Mutations in a nanobody against 5-formyltetrahydrofolate cyclo-ligase

The target is 5-formyltetrahydrofolate cyclo-ligase from Bacillaceae.

Target sequence: MIGMYKDTFRVLSKRILKHIPKQEKKQYAEEITTQLLLSEWWVRAEVIAITVAREIELDTMPIIEKAWKQDKTVVIPKCYPDEDNTMRFYQFTNKNELENVFLDLYEPKEDPKKLVSSQDIDLIIVPGLLFDYQGYRIGYGGGYYDRFLTSYNQDKISIAMELQLVKHVPHEVFDLPVDAVITEKNIYKNPDI

Starting nanobody, numbered sequentially along the chain: QVQLQESGGGLVQAGSSLRLACAATGSTSRIYFMGWYRQAPGKQRGMVAIINVDGIILYADSVKGRFTISRDNAKNTVYLQMNSLKPEDTATYYCHAKRRDERGFIIRLTDYWGQGTQVTVSS

Structure prediction before any mutation:
Amino acid sequence: MIGMYKDTFRVLSKRILKHIPKQEKKQYAEEITTQLLLSEWWVRAEVIAITVAREIELDTMPIIEKAWKQDKTVVIPKCYPDEDNTMRFYQFTNKNELENVFLDLYEPKEDPKKLVSSQDIDLIIVPGLLFDYQGYRIGYGGGYYDRFLTSYNQDKISIAMELQLVKHVPHEVFDLPVDAVITEKNIYKNPDI
Amino acid sequence: QVQLQESGGGLVQAGSSLRLACAATGSTSRIYFMGWYRQAPGKQRGMVAIINVDGIILYADSVKGRFTISRDNAKNTVYLQMNSLKPEDTATYYCHAKRRDERGFIIRLTDYWGQGTQVTVSS
């Protein structure tokens, strides 16, 4: 039952996100990036985990580029569906390290020398399609982040446009919320932390 | 409410300097950051420099090393010292403030904008 509600929310949220004018989404991304870069989460983090955004998502390359200019370490995920839907994070230092895995999805080329342990990540920026005021989210459906976050004990936040916030996201006992969601209008802190 | 008043714009030649000032009045105690954005004709408004209450400063890459933002907390005023001006710095410069109001677990962020001051840099 919860799985059917989540699938419906995914379809609807993807449809909504596709209809946002590109210039408007770029402006939101710039505003949200400013909020993130001025936050204590960002300032104190030296190793940052973040995705290379898909087309419907807020662009993350400006965030990644700023991290590089500030001499922060950026790590990006590679998903392993054949290994129980696990993720590993690899240091990302330039765009030549990317490979196109599926449609508009980019992941790092696998390089064992660049692998970074979850314990070494100071801040993870968790992606999603919808978020609620407690920090629960609807993702793309693989459960990769909920699985990863089980053993991740450092800072975890999300960025989103305000229109991606709903009052309540259906979630199960094993779904893990983020600590906060930053939008262009608000910062929503998880009240249970 | 917060009101923002800019001053210091003008017409100058390339290589010159200008100093912009922006004074905030009204409900200023909760201002989280202040700074400067600019908009050239046909372009979107973009961040130039901002400074927050903790002293964290962000610059646009195009102005880093040439512009310096500073804040006088007693006067709730920010300054933008613009050195080595180039024709591409020509724009309307807007003072911006972000007010932060915490109500339980929600931090509301409110934008305030000045009227803008023109900076024109001739070759």

All structures and outcomes described here come from computation, and none from experiment.

1. The binder with F105R+L109S is predicted to be a much weaker hit than the starting design, which remains the template (the best design so far). Both CDR3 positions keep their backbone hydrogen bonds, 105 to target K189 and 109 to target K185. Serine adds polar bonds but gives up the leucine's packing against target Q35, K185, N186 and I187, while arginine brings a positive charge alongside target K189. Either change could account for the loss.

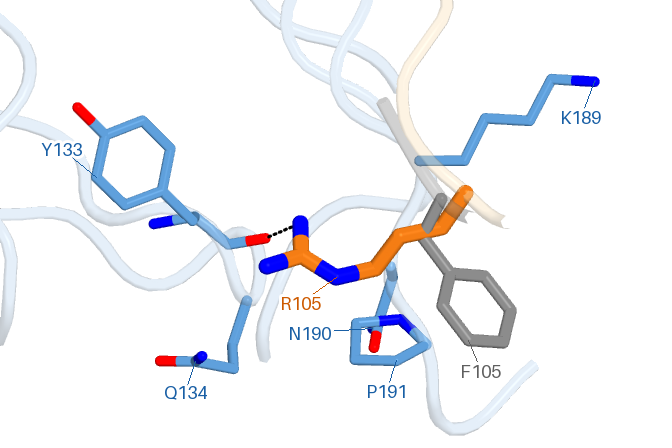
F105R near target K189 and P191, with the old side chain in gray, the new one in orange and target residues in blue. The close-ups each come from a single predicted structure, whose polar contacts are dashed; the text goes by what most predictions agree on, which may be fewer bonds.

2. Introduced into the binder, F105Y+I107R gives a predicted affinity that is severely compromised. The candidate cannot be placed reliably on the target, so its contacts are unknown. In the template, F105 rests on target P191, and I107 lies against target I187 and K189. Arginine at 107 would put a charge on a nonpolar surface next to a lysine, a plausible cost that cannot be separated from the effect of F105Y.

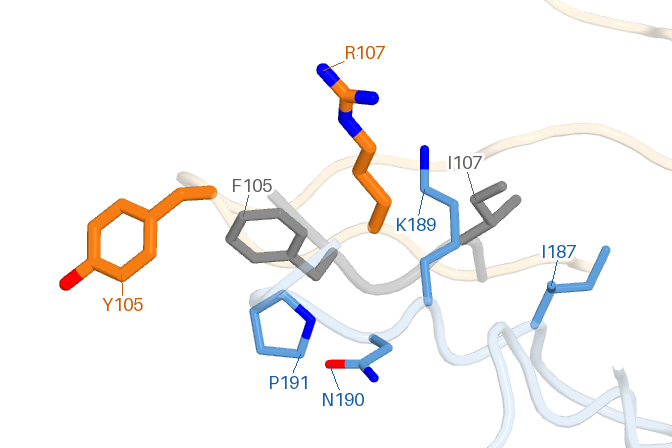
F105Y+I107R, laid onto the template's pose, with target I187, K189 and P191.

3. The complex formed by the target and the binder bearing I56T+R100F is likely tighter than with the template. In CDR2, the smaller threonine keeps contact with target L38 but loses V43. In CDR3, R100 has no steady partner, and its replacement only grazes target I187. Binder F33 shifts from target T34 to Q35, which binder K98 now also meets, while binder Y32 loses its hydrogen bond to the backbone of target L38. These small exchanges do not reveal which mutation helps, and both pass into the new template.

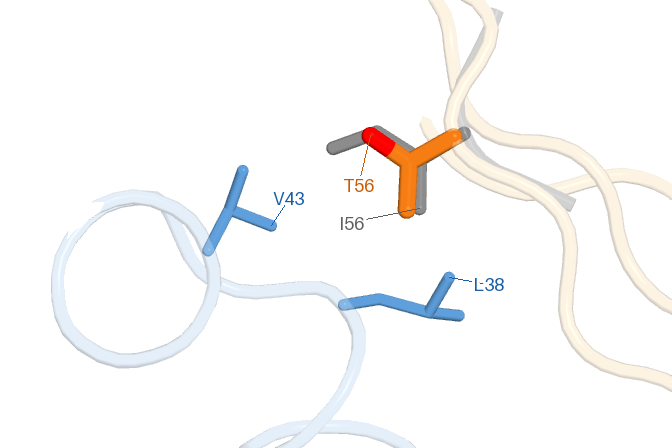
I56T beside target L38 and V43.

4. With E102Q+L109H in place, the binder is predicted to underperform the template by a wide margin. No dependable binding mode emerges. Glutamine lacks the charge with which E102 forms a salt bridge to target K189, and histidine puts a polar ring where L109 nestles between target Q35 and residues 185 to 187. Two established contacts are disturbed at once, so neither can be singled out.

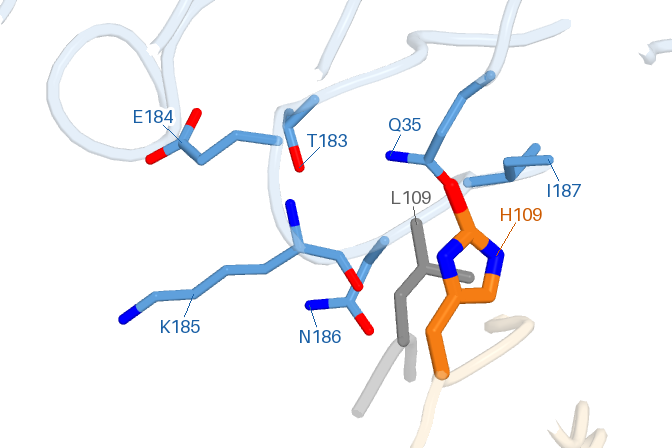
L109H among target Q35, K185, N186 and I187.

5. On this prediction, L58R+Y59A would make binding much weaker. The candidate's position on the target is uncertain. In the template, L58 of CDR2 sits against target T34, L37 and L38, a largely nonpolar helical patch that seems ill suited to arginine. Binder Y59 bonds to target K66 through its backbone, which alanine could in principle also do. Suspicion therefore falls more on L58R, though the pair does not prove it.

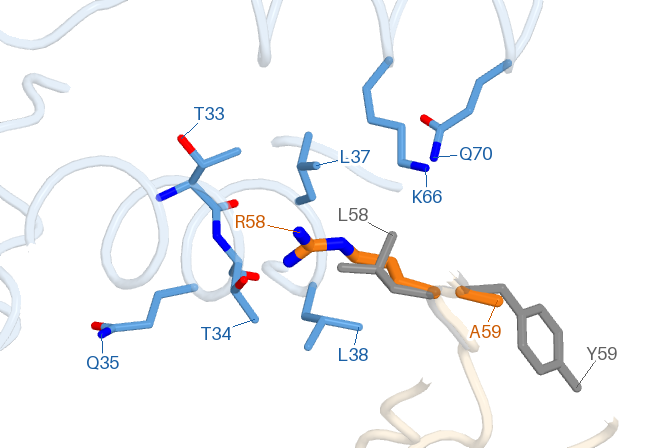
L58R+Y59A, laid onto the template's pose, with target T34, L37, L38 and K66.

6. When F100H+I107Y is modeled, the complex with the target is strongly destabilized. Tyrosine at 107 keeps the backbone hydrogen bond to target I187 and the contact with K189, but loses the isoleucine's packing against I187. H100 finds no lasting partner. The salt bridge from binder E102 to target K189 also disappears, as does the contact of binder F33 with target Q35. Backbone pairing alone appears insufficient here, and the bulky ring may fit less well than a branched aliphatic side chain.

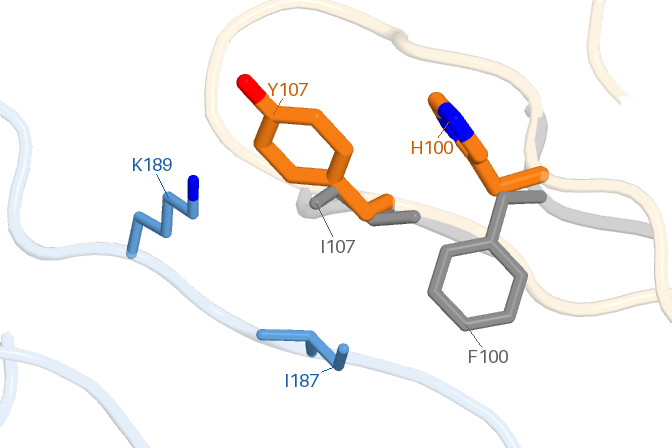
F100H+I107Y with target I187 and K189.

7. The binder with R108K is predicted to be a hit comparable to the template, which is retained. Arginine and lysine at this CDR3 position both make only glancing contact with target K185 and N186. The exchange preserves a long, flexible, positively charged side chain, and the result suggests that arginine's guanidinium group is not specifically required.

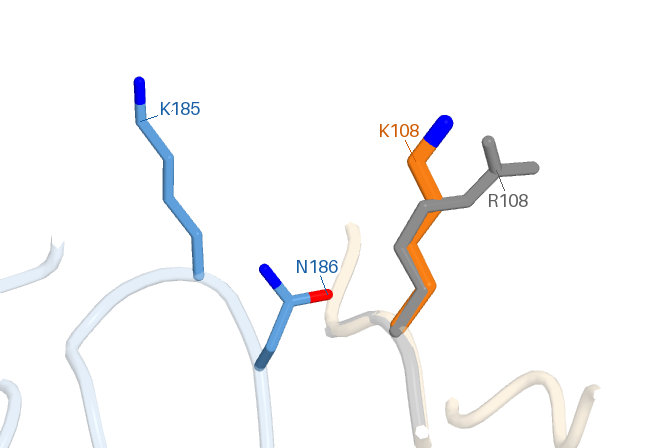
R108K next to target K185 and N186.

8. Introduced into the binder, F33D gives a predicted affinity that is improved, and the mutation joins the template. The CDR1 phenylalanine lies against target Q35 and L38, whereas aspartate only brushes them. Binder K98 also loses its contact with Q35. The gain belongs to this single mutation, yet the contacts do not explain it. A small polar residue may simply be easier to accommodate beside the target's glutamine.

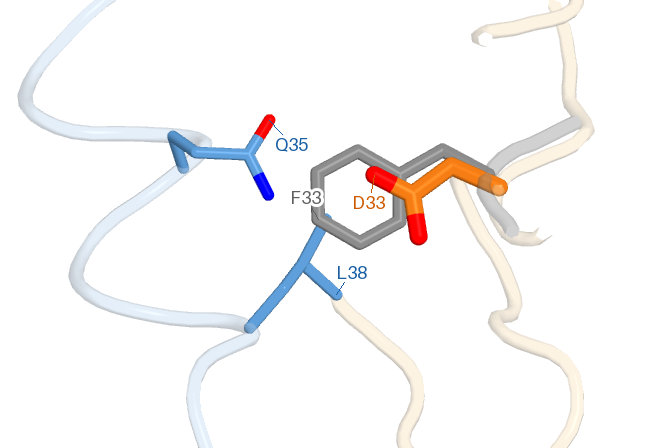
F33D beside target Q35 and L38.

9. The complex formed by the target and the binder bearing R108I is likely far looser than with the template. Isoleucine has the same marginal contact with target K185 and N186 as arginine, so the contacts offer no explanation. Since lysine is tolerated, position 108 may need a positive charge or a flexible polar side chain, perhaps to support the shape of CDR3.

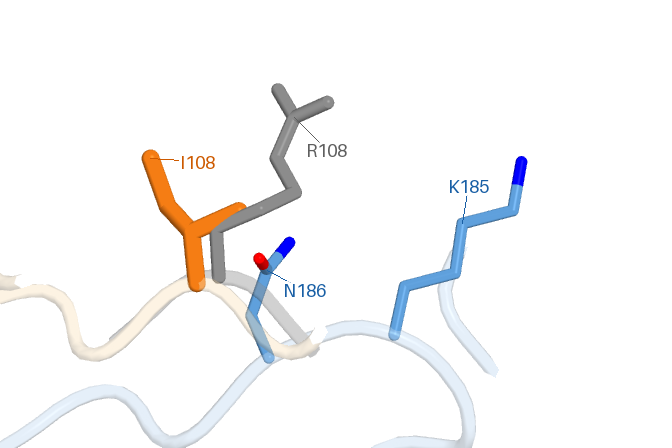
R108I next to target K185 and N186.

10. With L58T+E102W in place, the binder is expected to fall far short of the template. The modeling yields no trustworthy arrangement of the complex. Threonine offers less nonpolar surface than leucine to target T34, L37 and L38, and tryptophan cannot form the salt bridge to target K189. The outcome echoes the earlier changes at 58 and 102, although again the two effects are entangled.

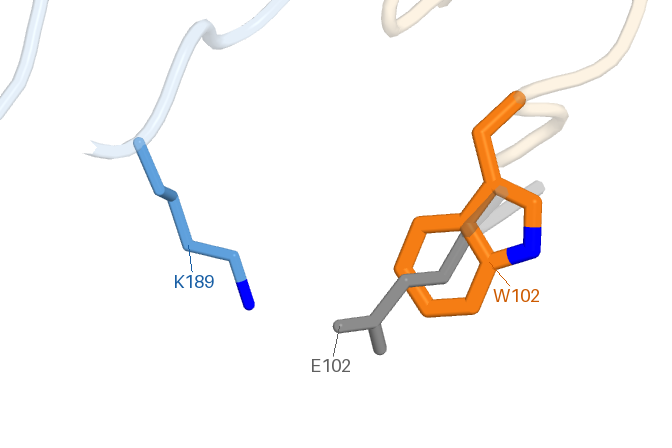
E102W, in the candidate laid onto the template's pose, with target K189.

11. On this prediction, Y59D+L109Y would leave binding about the same, and neither mutation is carried forward. Aspartate at 59 retains the backbone hydrogen bond to target K66, showing that this bond does not need tyrosine. Y109 preserves the leucine's contacts, reaches target E184 and hydrogen-bonds to the backbone of target T183. Binder D33 and K98 also engage target Q35. The site evidently has room for a large ring, but the added contacts bring no net gain in this pair.

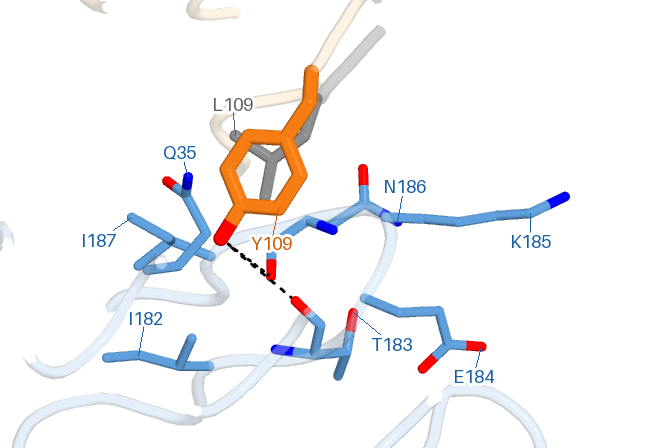
L109Y among target Q35, T183, E184, K185, N186 and I187.

12. When D101L+L109R is modeled, the complex is greatly destabilized. R109 forms a salt bridge with target E31 and hydrogen bonds to target Q35 and the backbone of residues 183 to 185, but no longer lies against N186 and I187. Framework residue Q44 loses its hydrogen bond to target Q23. As with serine, polar bonds at 109 may be a poor exchange for packing. Position 101 has no steady target contact before or after, though D101L could act through the loop's conformation.

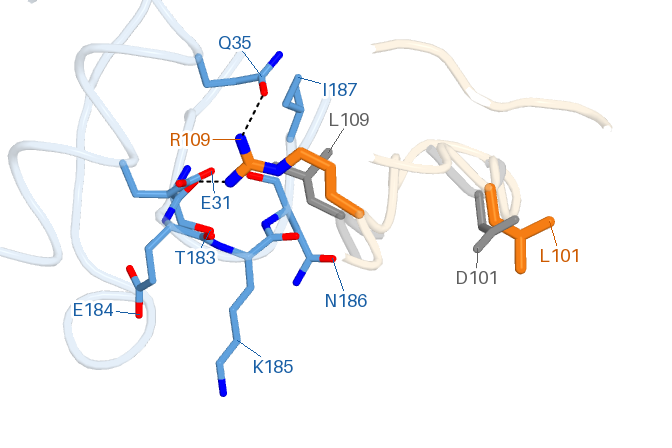
D101L+L109R with target E31, Q35 and T183 through I187.

13. The binder with L58P is predicted to be a much weaker hit than the template. It has no well-defined placement on the target, and this time the change at 58 is solely responsible. Proline shortens the reach toward target T34, L37 and L38, and it also restricts the backbone and removes an amide hydrogen. Lost packing would fit all the replacements at 58, but distortion of the binder's strand may contribute here.

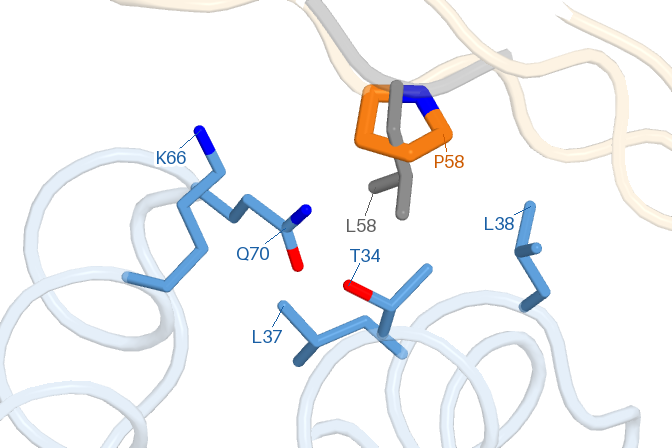
L58P, laid onto the template's pose, with target T34, L37 and L38.

14. Introduced into the binder, Y32N+D54A gives a predicted affinity that is improved, and both mutations enter the template. Neither Y32 nor D54 has a steady target contact in the preceding template. N32 likewise has none, while A54 lightly touches target E40. Nearby, binder D33 gains a hydrogen bond to target Q35, and binder K98 regains contact with it. D54 lies close to E40 in the starting design, so removing its charge may relieve repulsion, although Y32N could equally contribute.

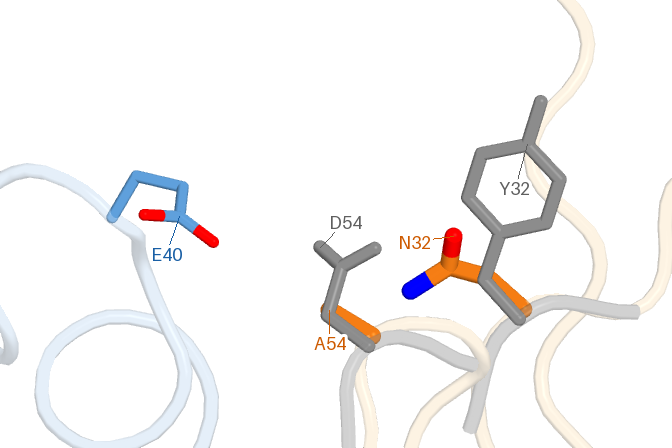
Y32N+D54A with target E40.

15. The complex with the binder bearing I50L+I107P is likely much looser than with the template, which stands. Proline has no amide hydrogen to donate, and position 107 loses its backbone bond to target I187 and its packing against I187 and K189, bonding instead to N186. The salt bridge from binder E102 to target K189 is also lost. In CDR2, L50 only skims target T34 and L38, where isoleucine rests firmly on L38. New contacts, such as binder I106 with target Y133, do not compensate. Disrupted CDR3 pairing is a likely cause, but I50L may share in it.

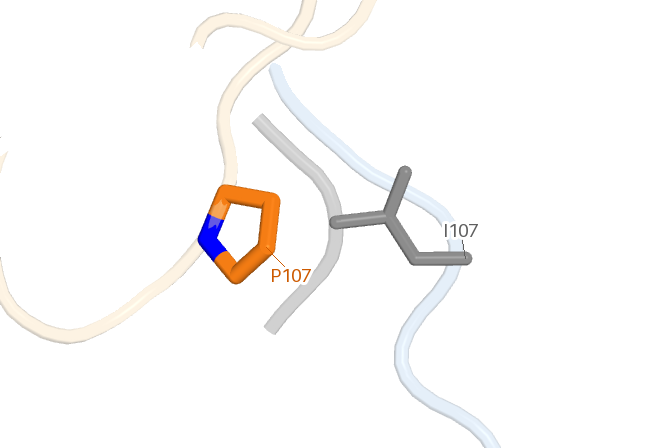
I107P, with the template laid onto the new pose and no target residue close enough to be drawn.

The best design overall is candidate 14, which carries Y32N+F33D+D54A+I56T+R100F and is predicted to bind far better than the starting nanobody.

Final sequence: QVQLQESGGGLVQAGSSLRLACAATGSTSRINDMGWYRQAPGKQRGMVAIINVAGTILYADSVKGRFTISRDNAKNTVYLQMNSLKPEDTATYYCHAKRFDERGFIIRLTDYWGQGTQVTVSS

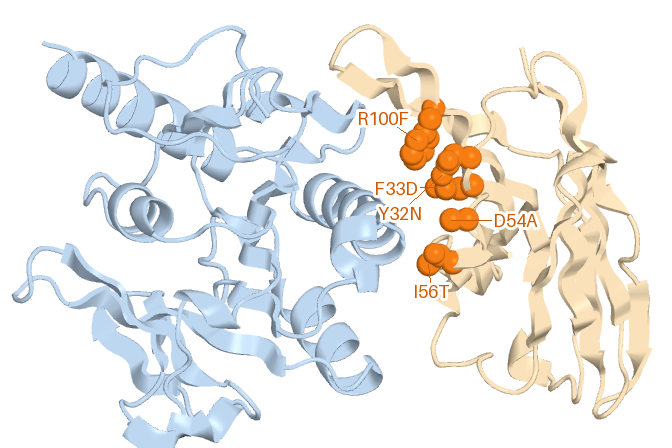
The whole final complex, with the target in pale blue, the binder in pale orange and side chains that differ from the start as orange spheres.

Against this target, the predictions favor a CDR3 that pairs with the strand region from K185 to K189 through the backbone of binder residues 105, 107 and 109. The preferred side chains there are hydrophobic: F105 against target P191, I106 against Y188, I107 against I187, and L109 between Q35 and the strand, where tyrosine also appears to fit. An acidic residue at binder 102 complements target K189. These preferences rest on paired mutations and modeled contacts, whereas single mutations support arginine or lysine over isoleucine at 108.

On the target's helices, the predictions favor nonpolar packing by binder I50 and L58 around L37 and L38, with T56 reaching L38 and V43 in the final model. Binder D61 pairs with target K66 and K69, and Q44 with target Q23, though neither is tested by mutation. Aspartate is preferred to phenylalanine at binder 33, beside target Q35. The best design also has a small neutral residue at 54, near target E40, together with N32 and F100, whose separate contributions are unknown.

The predictions argue against proline at binder 58 and, less directly, against other replacements of L58 or I107, loss of the charge at 102, and trading the packing at 109 for polar bonds.